An arginine on one strand of a phage head-tail adapter protein from Lactobacillales offers a binder both a positive charge to pair with and a long side chain to lie against. It belongs to a site built mostly of strands, which is approached here by a nanobody (VHH). All structures and binding outcomes described are computational predictions, and none comes from an assay.

Target sequence: MNITINDLNQRISFAEERTLVDEYGTPYGKEYVEFGSAWAHVSNLHGDEYYSALGLSLEKELKFTIRYRDDISEDTAITFRDNVYNITFIDNIRYRNRFMELRASLRGG

Starting nanobody: QVQLVESGGGLVQAGGSLRLSCAASRSDDTFNTRGWYRQAPGKQRELVADIFSNGRTFYADSVKGRFTIARDNAKNTAYLQMNSLKPEDTAVYYCNAKVISGGVRTLWGQGTQVTVSS

The predicted pose of the binder on its target:
Amino acid sequence: MNITINDLNQRISFAEERTLVDEYGTPYGKEYVEFGSAWAHVSNLHGDEYYSALGLSLEKELKFTIRYRDDISEDTAITFRDNVYNITFIDNIRYRNRFMELRASLRGG
Amino acid sequence: QVQLVESGGGLVQAGGSLRLSCAASRSDDTFNTRGWYRQAPGKQRELVADIFSNGRTFYADSVKGRFTIARDNAKNTAYLQMNSLKPEDTAVYYCNAKVISGGVRTLWGQGTQVTVSS
Repeated sequence: MNITINDLNQRISFAEERTLVDEYGTPYGKEYVEFGSAWAHVSNLHGDEYYSALGLSLEKELKFTIRYRDDISEDTAITFRDNVYNITFIDNIRYRNRFMELRASLRGG
Repeated sequence: QVQLVESGGGLVQAGGSLRLSCAASRSDDTFNTRGWYRQAPGKQRELVADIFSNGRTFYADSVKGRFTIARDNAKNTAYLQMNSLKPEDTAVYYCNAKVISGGVRTLWGQGTQVTVSS
């Protein structure tokens, strides 16, 4: 699959989990905090291009292709179109660090 | 319900500057991410800039080096400083604020018109 900059036409954001603590340092919950964004090509895991105008918005498994960056790990969450996705696999070597592929599953699905 | 109110739009000549403001109605609802989007006639709404709670920013390529997003959490206000304006910057500018709680909740302002004449 050949990806160009023009194929990166969907906006996604990245979030990390933060433990909420009270004034005594006792954990009482968790939240996600966004720390960055990227333009992405969005497709299903079979490589078919994601077409929001064609009603593919309910896919539970998506592949996000972005320009390479070094602050993404498998603990990073992705926010896309009001949903949160958990990263399940990262391939950042395929394009010799020009691009990286992030496979992710819909959270709570 | 928290409301977002934009201000600072208007008519400006190419090369000029404007500063947009986006005030939130409640001080105790600190939002995670604040942002600015714009929509020109016949086009989809597009990202202009985001500022995250940790102070990092993200800009559309078309505005990098010309626009600066900032936030003043004491005033619950985000700002967009727009310099070196071009006719193609003409659009309705919308601010937003995001909260993540299970899913993503995004609140939008009503929009403010920016018109750049050549």

Positions are counted sequentially along each chain, without an antibody numbering scheme. The arginine is target R11, and in the starting model it meets binder Y37, L47, D50 and F58. Binder N32, T33 and F52 lie along target residues 32 to 36, while CDR3 reaches toward target Y32, E34, T79 and D82. Each mutant is made from the best design so far, called the template, and is compared with it.

Per the model, binding after N to G at position 32 and G to R at position 103 moves downward. In the template, N32 of CDR1 hydrogen-bonds to the backbone of target Y32 and E34 and rests on V33, while G103 of CDR3 only grazes target D82 and V84. The mutant cannot be placed with confidence. Losing the amide or adding a bulky arginine could each be responsible, and the starting design remains the template.

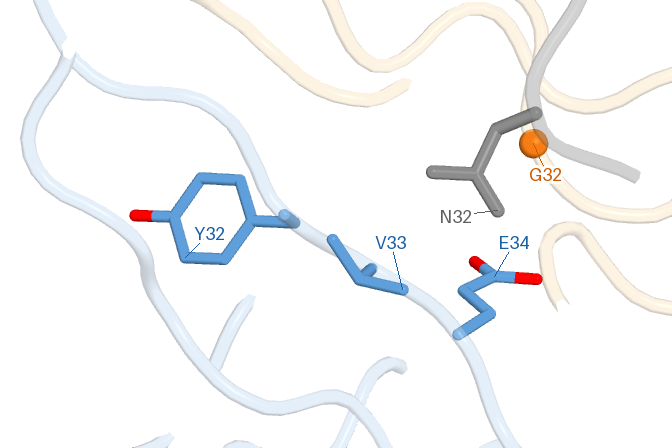
N to G at position 32 beside target Y32, V33 and E34, with the old side chain in gray, the new in orange and the target's residues in blue. Throughout, dashed lines are the polar contacts of just the one model drawn; a bond that most other predictions lack is treated as absent in the text.

With N to S at position 54, engagement with the target likely fades. This CDR2 asparagine only brushes target F35, yet the serine mutant has no reliable pose. So light a contact does not explain the decline, and the asparagine stays.

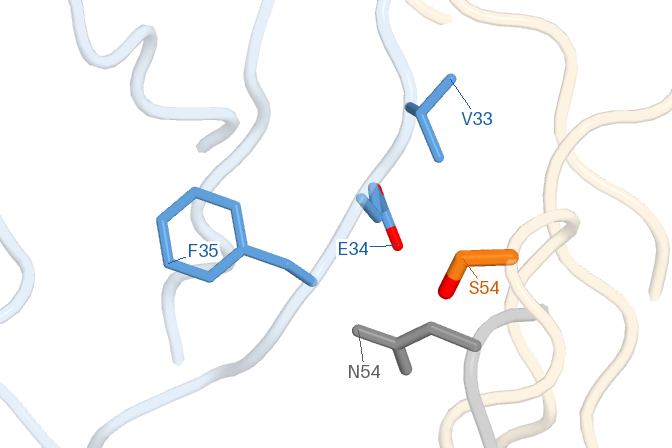
N to S at position 54, with target V33, E34 and F35.

For R to N at position 56, the prediction is that binding improves. The CDR2 arginine forms a salt bridge with target D71 but also lies close to the like charge of target R69. Asparagine gives up both and hydrogen-bonds to the backbone of target F35. A salt bridge beside a repelling charge is probably worth less than a neutral amide matched to a strand's backbone. This mutant becomes the template.

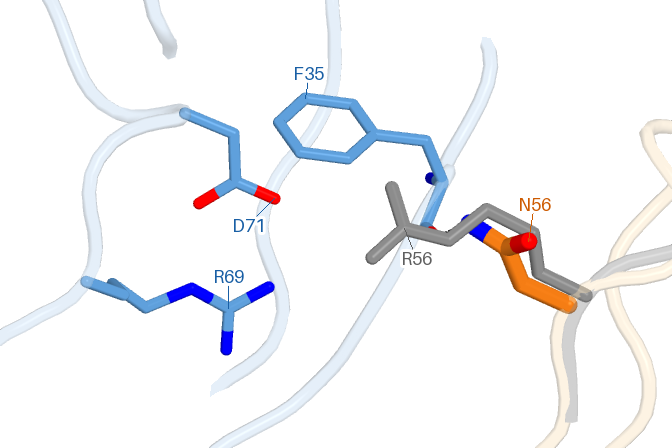
R to N at position 56, with target F35, R69 and D71.

A change is made in CDR3, S to R at position 101, and the computed outcome is an improvement. Serine has no lasting contact with the target, whereas arginine lies against target L20 and E31 and forms a salt bridge with the latter. Its hydrocarbon stem and charged tip seem well matched to a leucine next to an acid. Although binder V104 loses its packing on target T79, the mutation is carried forward.

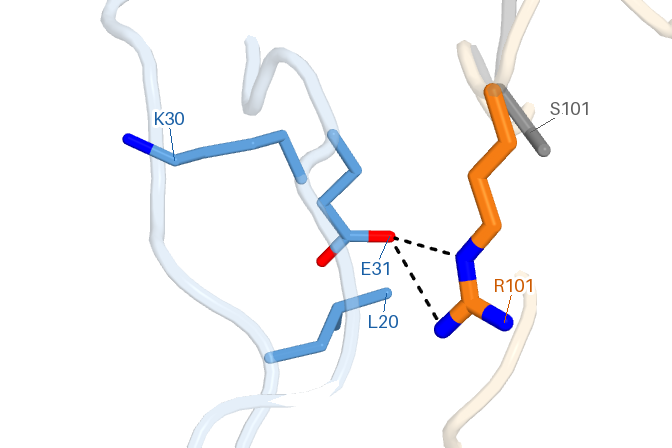
S to R at position 101, with target L20, K30 and E31.

Once N to S at position 32 is combined with N to S at position 54, binding is expected to decrease. In this template, binder N32 rests on target V33 and binder N54 on target F35. S32 trades its packing for a hydrogen bond to the backbone of target E34, and S54 hardly reaches F35. Binder V104 gains contacts with target T79 and D82, but the shorter side chains apparently cost more. The effect of S32 cannot be separated out, and neither mutation is kept.

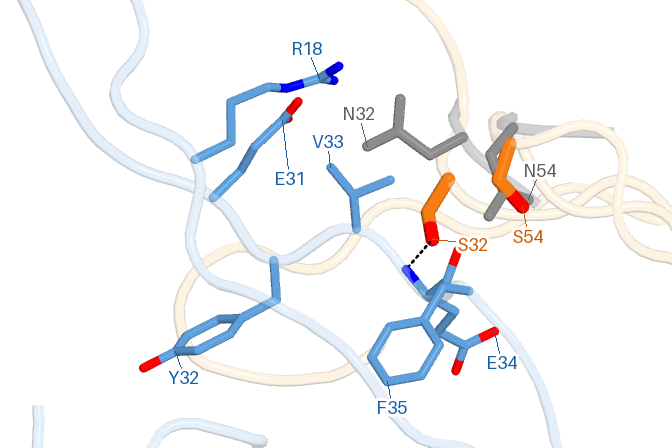
N to S at positions 32 and 54, with target residues including Y32, V33, E34 and F35.

F to L at position 52, together with S to R at position 53, appears in the model to impair binding severely. The F52 ring of CDR2 covers target E34, F35 and G36, while S53 scarcely meets target V33 and E34. No trustworthy pose emerges for the mutant. A flat ring can lie close over a glycine in a way that branched leucine may not, but the large arginine could also be at fault. The template stands.

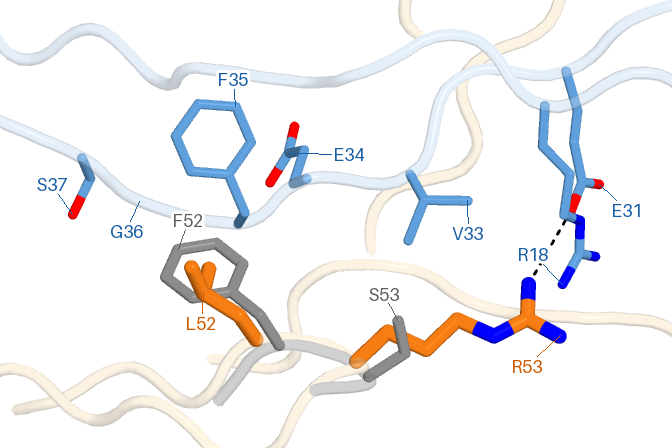
F to L at position 52 and S to R at position 53, with target residues including V33, E34, F35 and G36.

Predicted binding after F to V at position 58 moves sharply downward. This CDR2 phenylalanine spans target R11, S37, A38 and W39, whereas valine makes only glancing contact with R11 and S37. Binder Y37, L47 and D50 also lose their hold on target R11, and new contacts elsewhere do not compensate. The ring thus seems to support the whole cluster around the arginine, and it is retained.

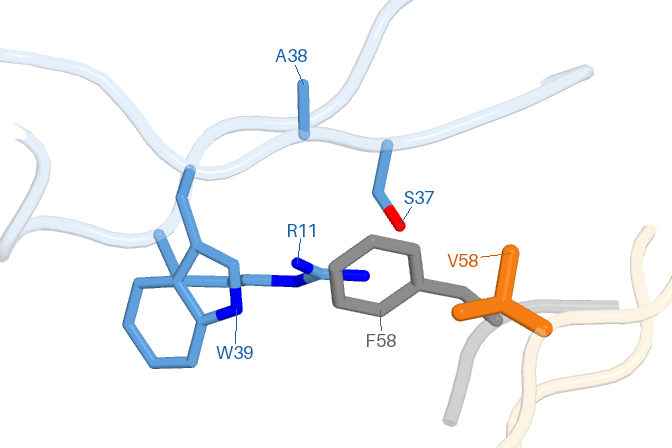
F to V at position 58, with target R11, S37, A38 and W39.

With N to M at position 56, the mutant's engagement likely weakens. The asparagine's hydrogen bond to the backbone of target F35 gives way to a faint touch from methionine, which has no amide to offer. Taken with the earlier arginine, this suggests that the position rewards a compact hydrogen-bonding group over a long side chain. N56 remains.

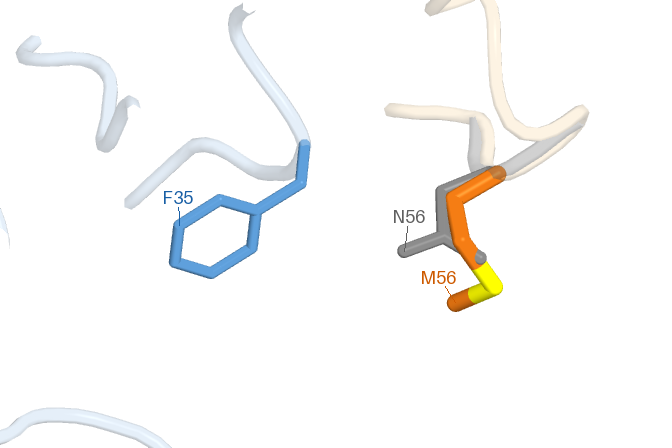
N to M at position 56, with target F35.

For I to L at position 100, modelled binding worsens. Both isomers pack against target Y32 and E34 from CDR3, and both pair their backbone with that of Y32. The mutant even adds hydrogen bonds from binder N32 and T106, so the contacts do not account for the result. Isoleucine's beta-branched shape may better favor an extended backbone, and it stays in the template.

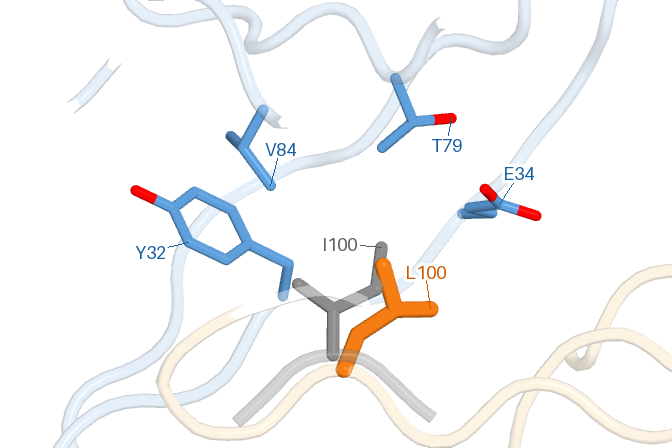
I to L at position 100, with target Y32, E34, T79 and V84.

A change is made in CDR2, D to V at position 50, and the predicted outcome is a steep decline. The aspartate forms a salt bridge with target R11, and with valine in its place the model finds no convincing pose. Valine presumably leaves the arginine's charge unpaired among the nonpolar side chains that surround it. The mutation is discarded.

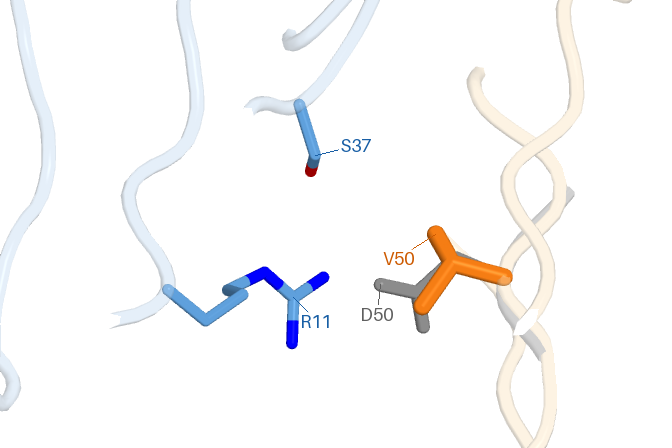
D to V at position 50, with the mutant laid onto the earlier design's pose beside target R11 and S37.

Once T to R at position 30 and T to R at position 106 are introduced, binding is expected to increase. Position 30, in CDR1, has no steady contact with either side chain. In CDR3, T106 only skims target D82, whereas R106 packs against it and forms a salt bridge. Elsewhere, binder F31 settles on target R18 and V33, and binder N54 gains a hydrogen bond to the backbone of target F35. Binder N32, Y37 and F58 give up contacts with target V33, R11 and S37, respectively. The new charge pair is a plausible cause, but neither mutation is tested alone. Both enter the template.

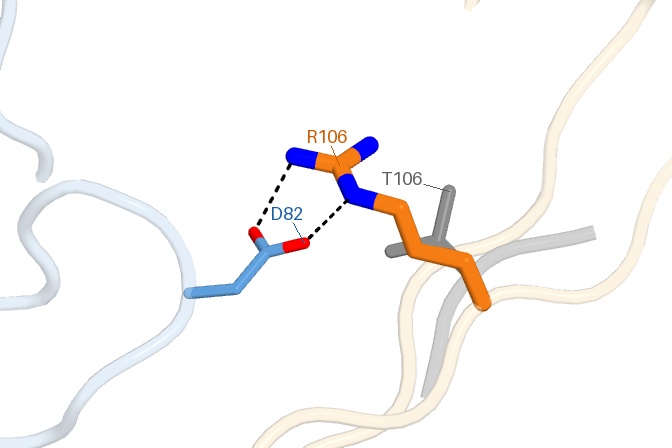
T to R at position 106, with target D82.

D to F at position 29 appears, by computation, to impair binding. Neither side chain makes a persistent contact from this CDR1 position, although binder K98 loses its hydrogen bond to target T79. The cause is unclear and may lie in the shape of the loop. D29 is kept.

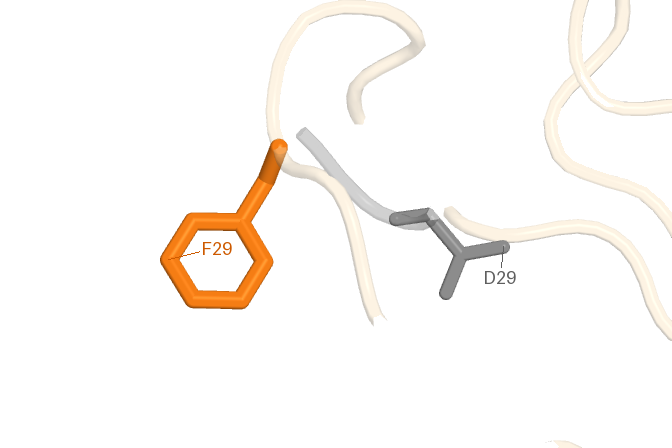
D to F at position 29, with the old binder laid onto the new pose and no target residue close enough to be drawn.

Per the model, binding after R to M at position 34 and N to S at position 54 falls a long way. Binder position 34, in CDR1, stays out of steady contact before and after. S54 still packs on target F35 but lacks the asparagine's hydrogen bond to that residue's backbone, pairing its own backbone with target E34 instead. Binder N32 gains contacts, while binder F31 leaves target R18 and V33 and binder F58 leaves target W39. The binder seems to sit differently along the strand, though the methionine's share in this is unknown. The template is unchanged.

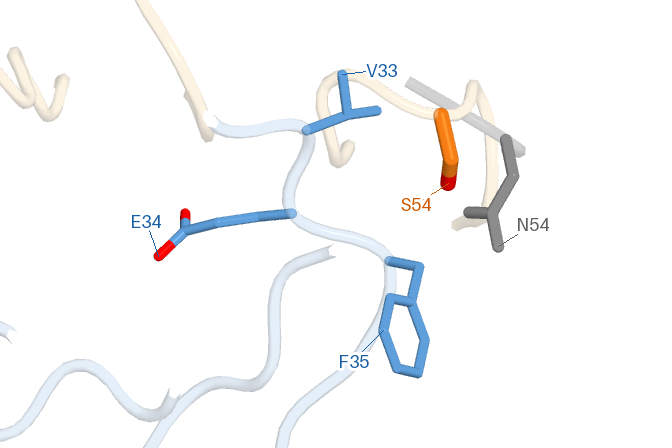
N to S at position 54, with target V33, E34 and F35.

With N to S at position 54 and G to T at position 103, engagement likely fades markedly. S54 again exchanges the hydrogen bond to target F35 for a backbone pairing with target E34, and position 103 merely shifts its light touch from target V84 to D82. Binder N32 and S53 gain contacts, but binder F31 loses target R18 and V33 once more, and binder F58 comes off target R11. The recurring rearrangement casts suspicion on the serine, and neither mutation is adopted.

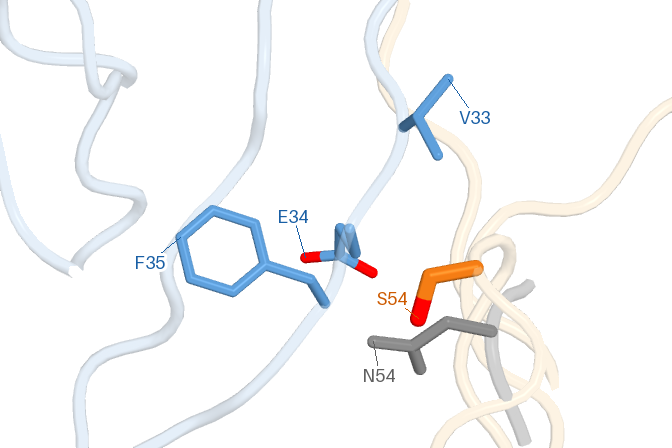
N to S at position 54, with target V33, E34 and F35.

For G to T at position 103 alone, predicted binding holds about level. Threonine grazes target G109 where glycine grazes V84, so neither seems to contribute much. Binder K98 loses its hydrogen bond to target T79 without evident cost. This points to S54 as the main liability in the preceding pair, and with nothing gained, the template keeps its glycine.

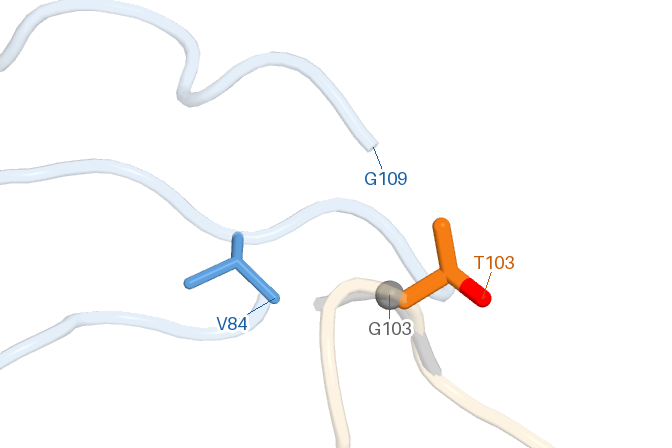
G to T at position 103, with target V84 and G109.

The binder receives F to L at position 52 and R to A at position 101, and the computed outcome is a large decline. The pair removes both the ring over target E34, F35 and G36 and the arginine that engages target L20 and E31. The mutant's placement is uncertain. Either loss could matter, although leucine at 52 now features in two severe declines. Both template residues stay.

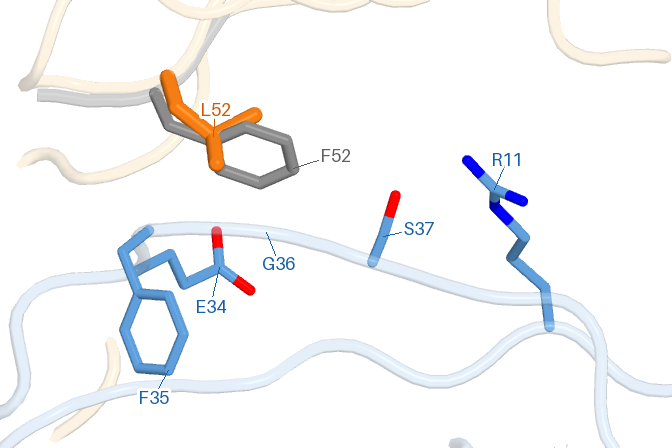
F to L at position 52, with target residues including E34, F35 and G36.

Once F to N at position 52 and F to Y at position 58 are combined, binding is expected to decrease greatly. In the template, these rings cover target E34 to G36 and target R11 and W39, respectively. The mutant yields no dependable pose. Asparagine gives up a broad nonpolar face while tyrosine only adds a hydroxyl, so position 52 is the likelier cause, though this is not isolated. Both phenylalanines remain.

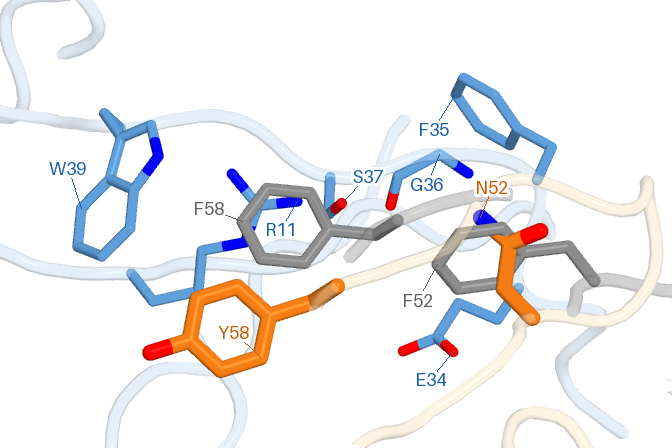
F to N at position 52 and F to Y at position 58, with target residues including R11, E34, F35, G36 and W39.

K to I at position 98 appears to impair modelled binding badly. In the starting design this CDR3 lysine sits near the like charge of target R11, but in the template it lies along target E34, forms a salt bridge with it and hydrogen-bonds to target T79. Isoleucine only just reaches E34. Binder N32 and F58 gain some packing, while binder F31 loses target R18 and V33 and binder R106 no longer packs on target D82. The lysine's reach and charge both seem to count, and it is retained.

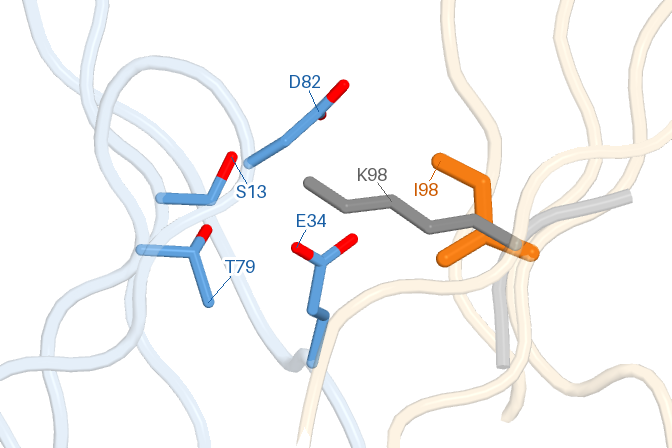
K to I at position 98, with target S13, E34, T79 and D82.

The best design overall carries R to N at position 56, S to R at position 101, and T to R at positions 30 and 106. It is predicted to bind far better than the starting nanobody, and its interface is modelled with confidence.

Final nanobody: QVQLVESGGGLVQAGGSLRLSCAASRSDDRFNTRGWYRQAPGKQRELVADIFSNGNTFYADSVKGRFTIARDNAKNTAYLQMNSLKPEDTAVYYCNAKVIRGGVRRLWGQGTQVTVSS

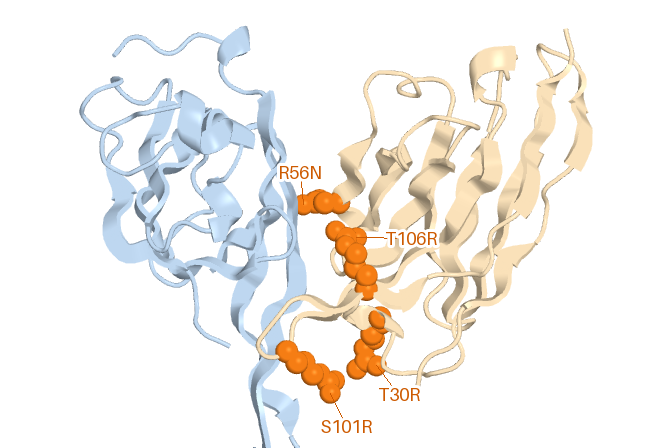
The whole final complex, with the target in pale blue, the binder in pale orange and the side chains that differ from the start as orange spheres.

The predictions favor a binder that meets target R11 with an acid at position 50 and a large ring at position 58, which also reaches target W39. Along the strand from target Y32 to G36, they favor isoleucine at binder position 100 and asparagines at 54 and 56, whose amides can bond to the backbone of target F35. Phenylalanine is the preferred residue at binder position 52, though it is only ever replaced alongside another mutation. The target's acids are best met by long, positive side chains: K98 for E34, R101 for E31 and, on less direct evidence, R106 for D82.

The same predictions argue against shrinking the binder's interface rings, replacing D50 or K98 with nonpolar residues, shortening N54 to serine, or placing a positive charge near target R69. Even leucine for isoleucine at position 100, or phenylalanine at the noncontacting position 29, carries a predicted cost, so a mild or remote mutation cannot be assumed to be harmless.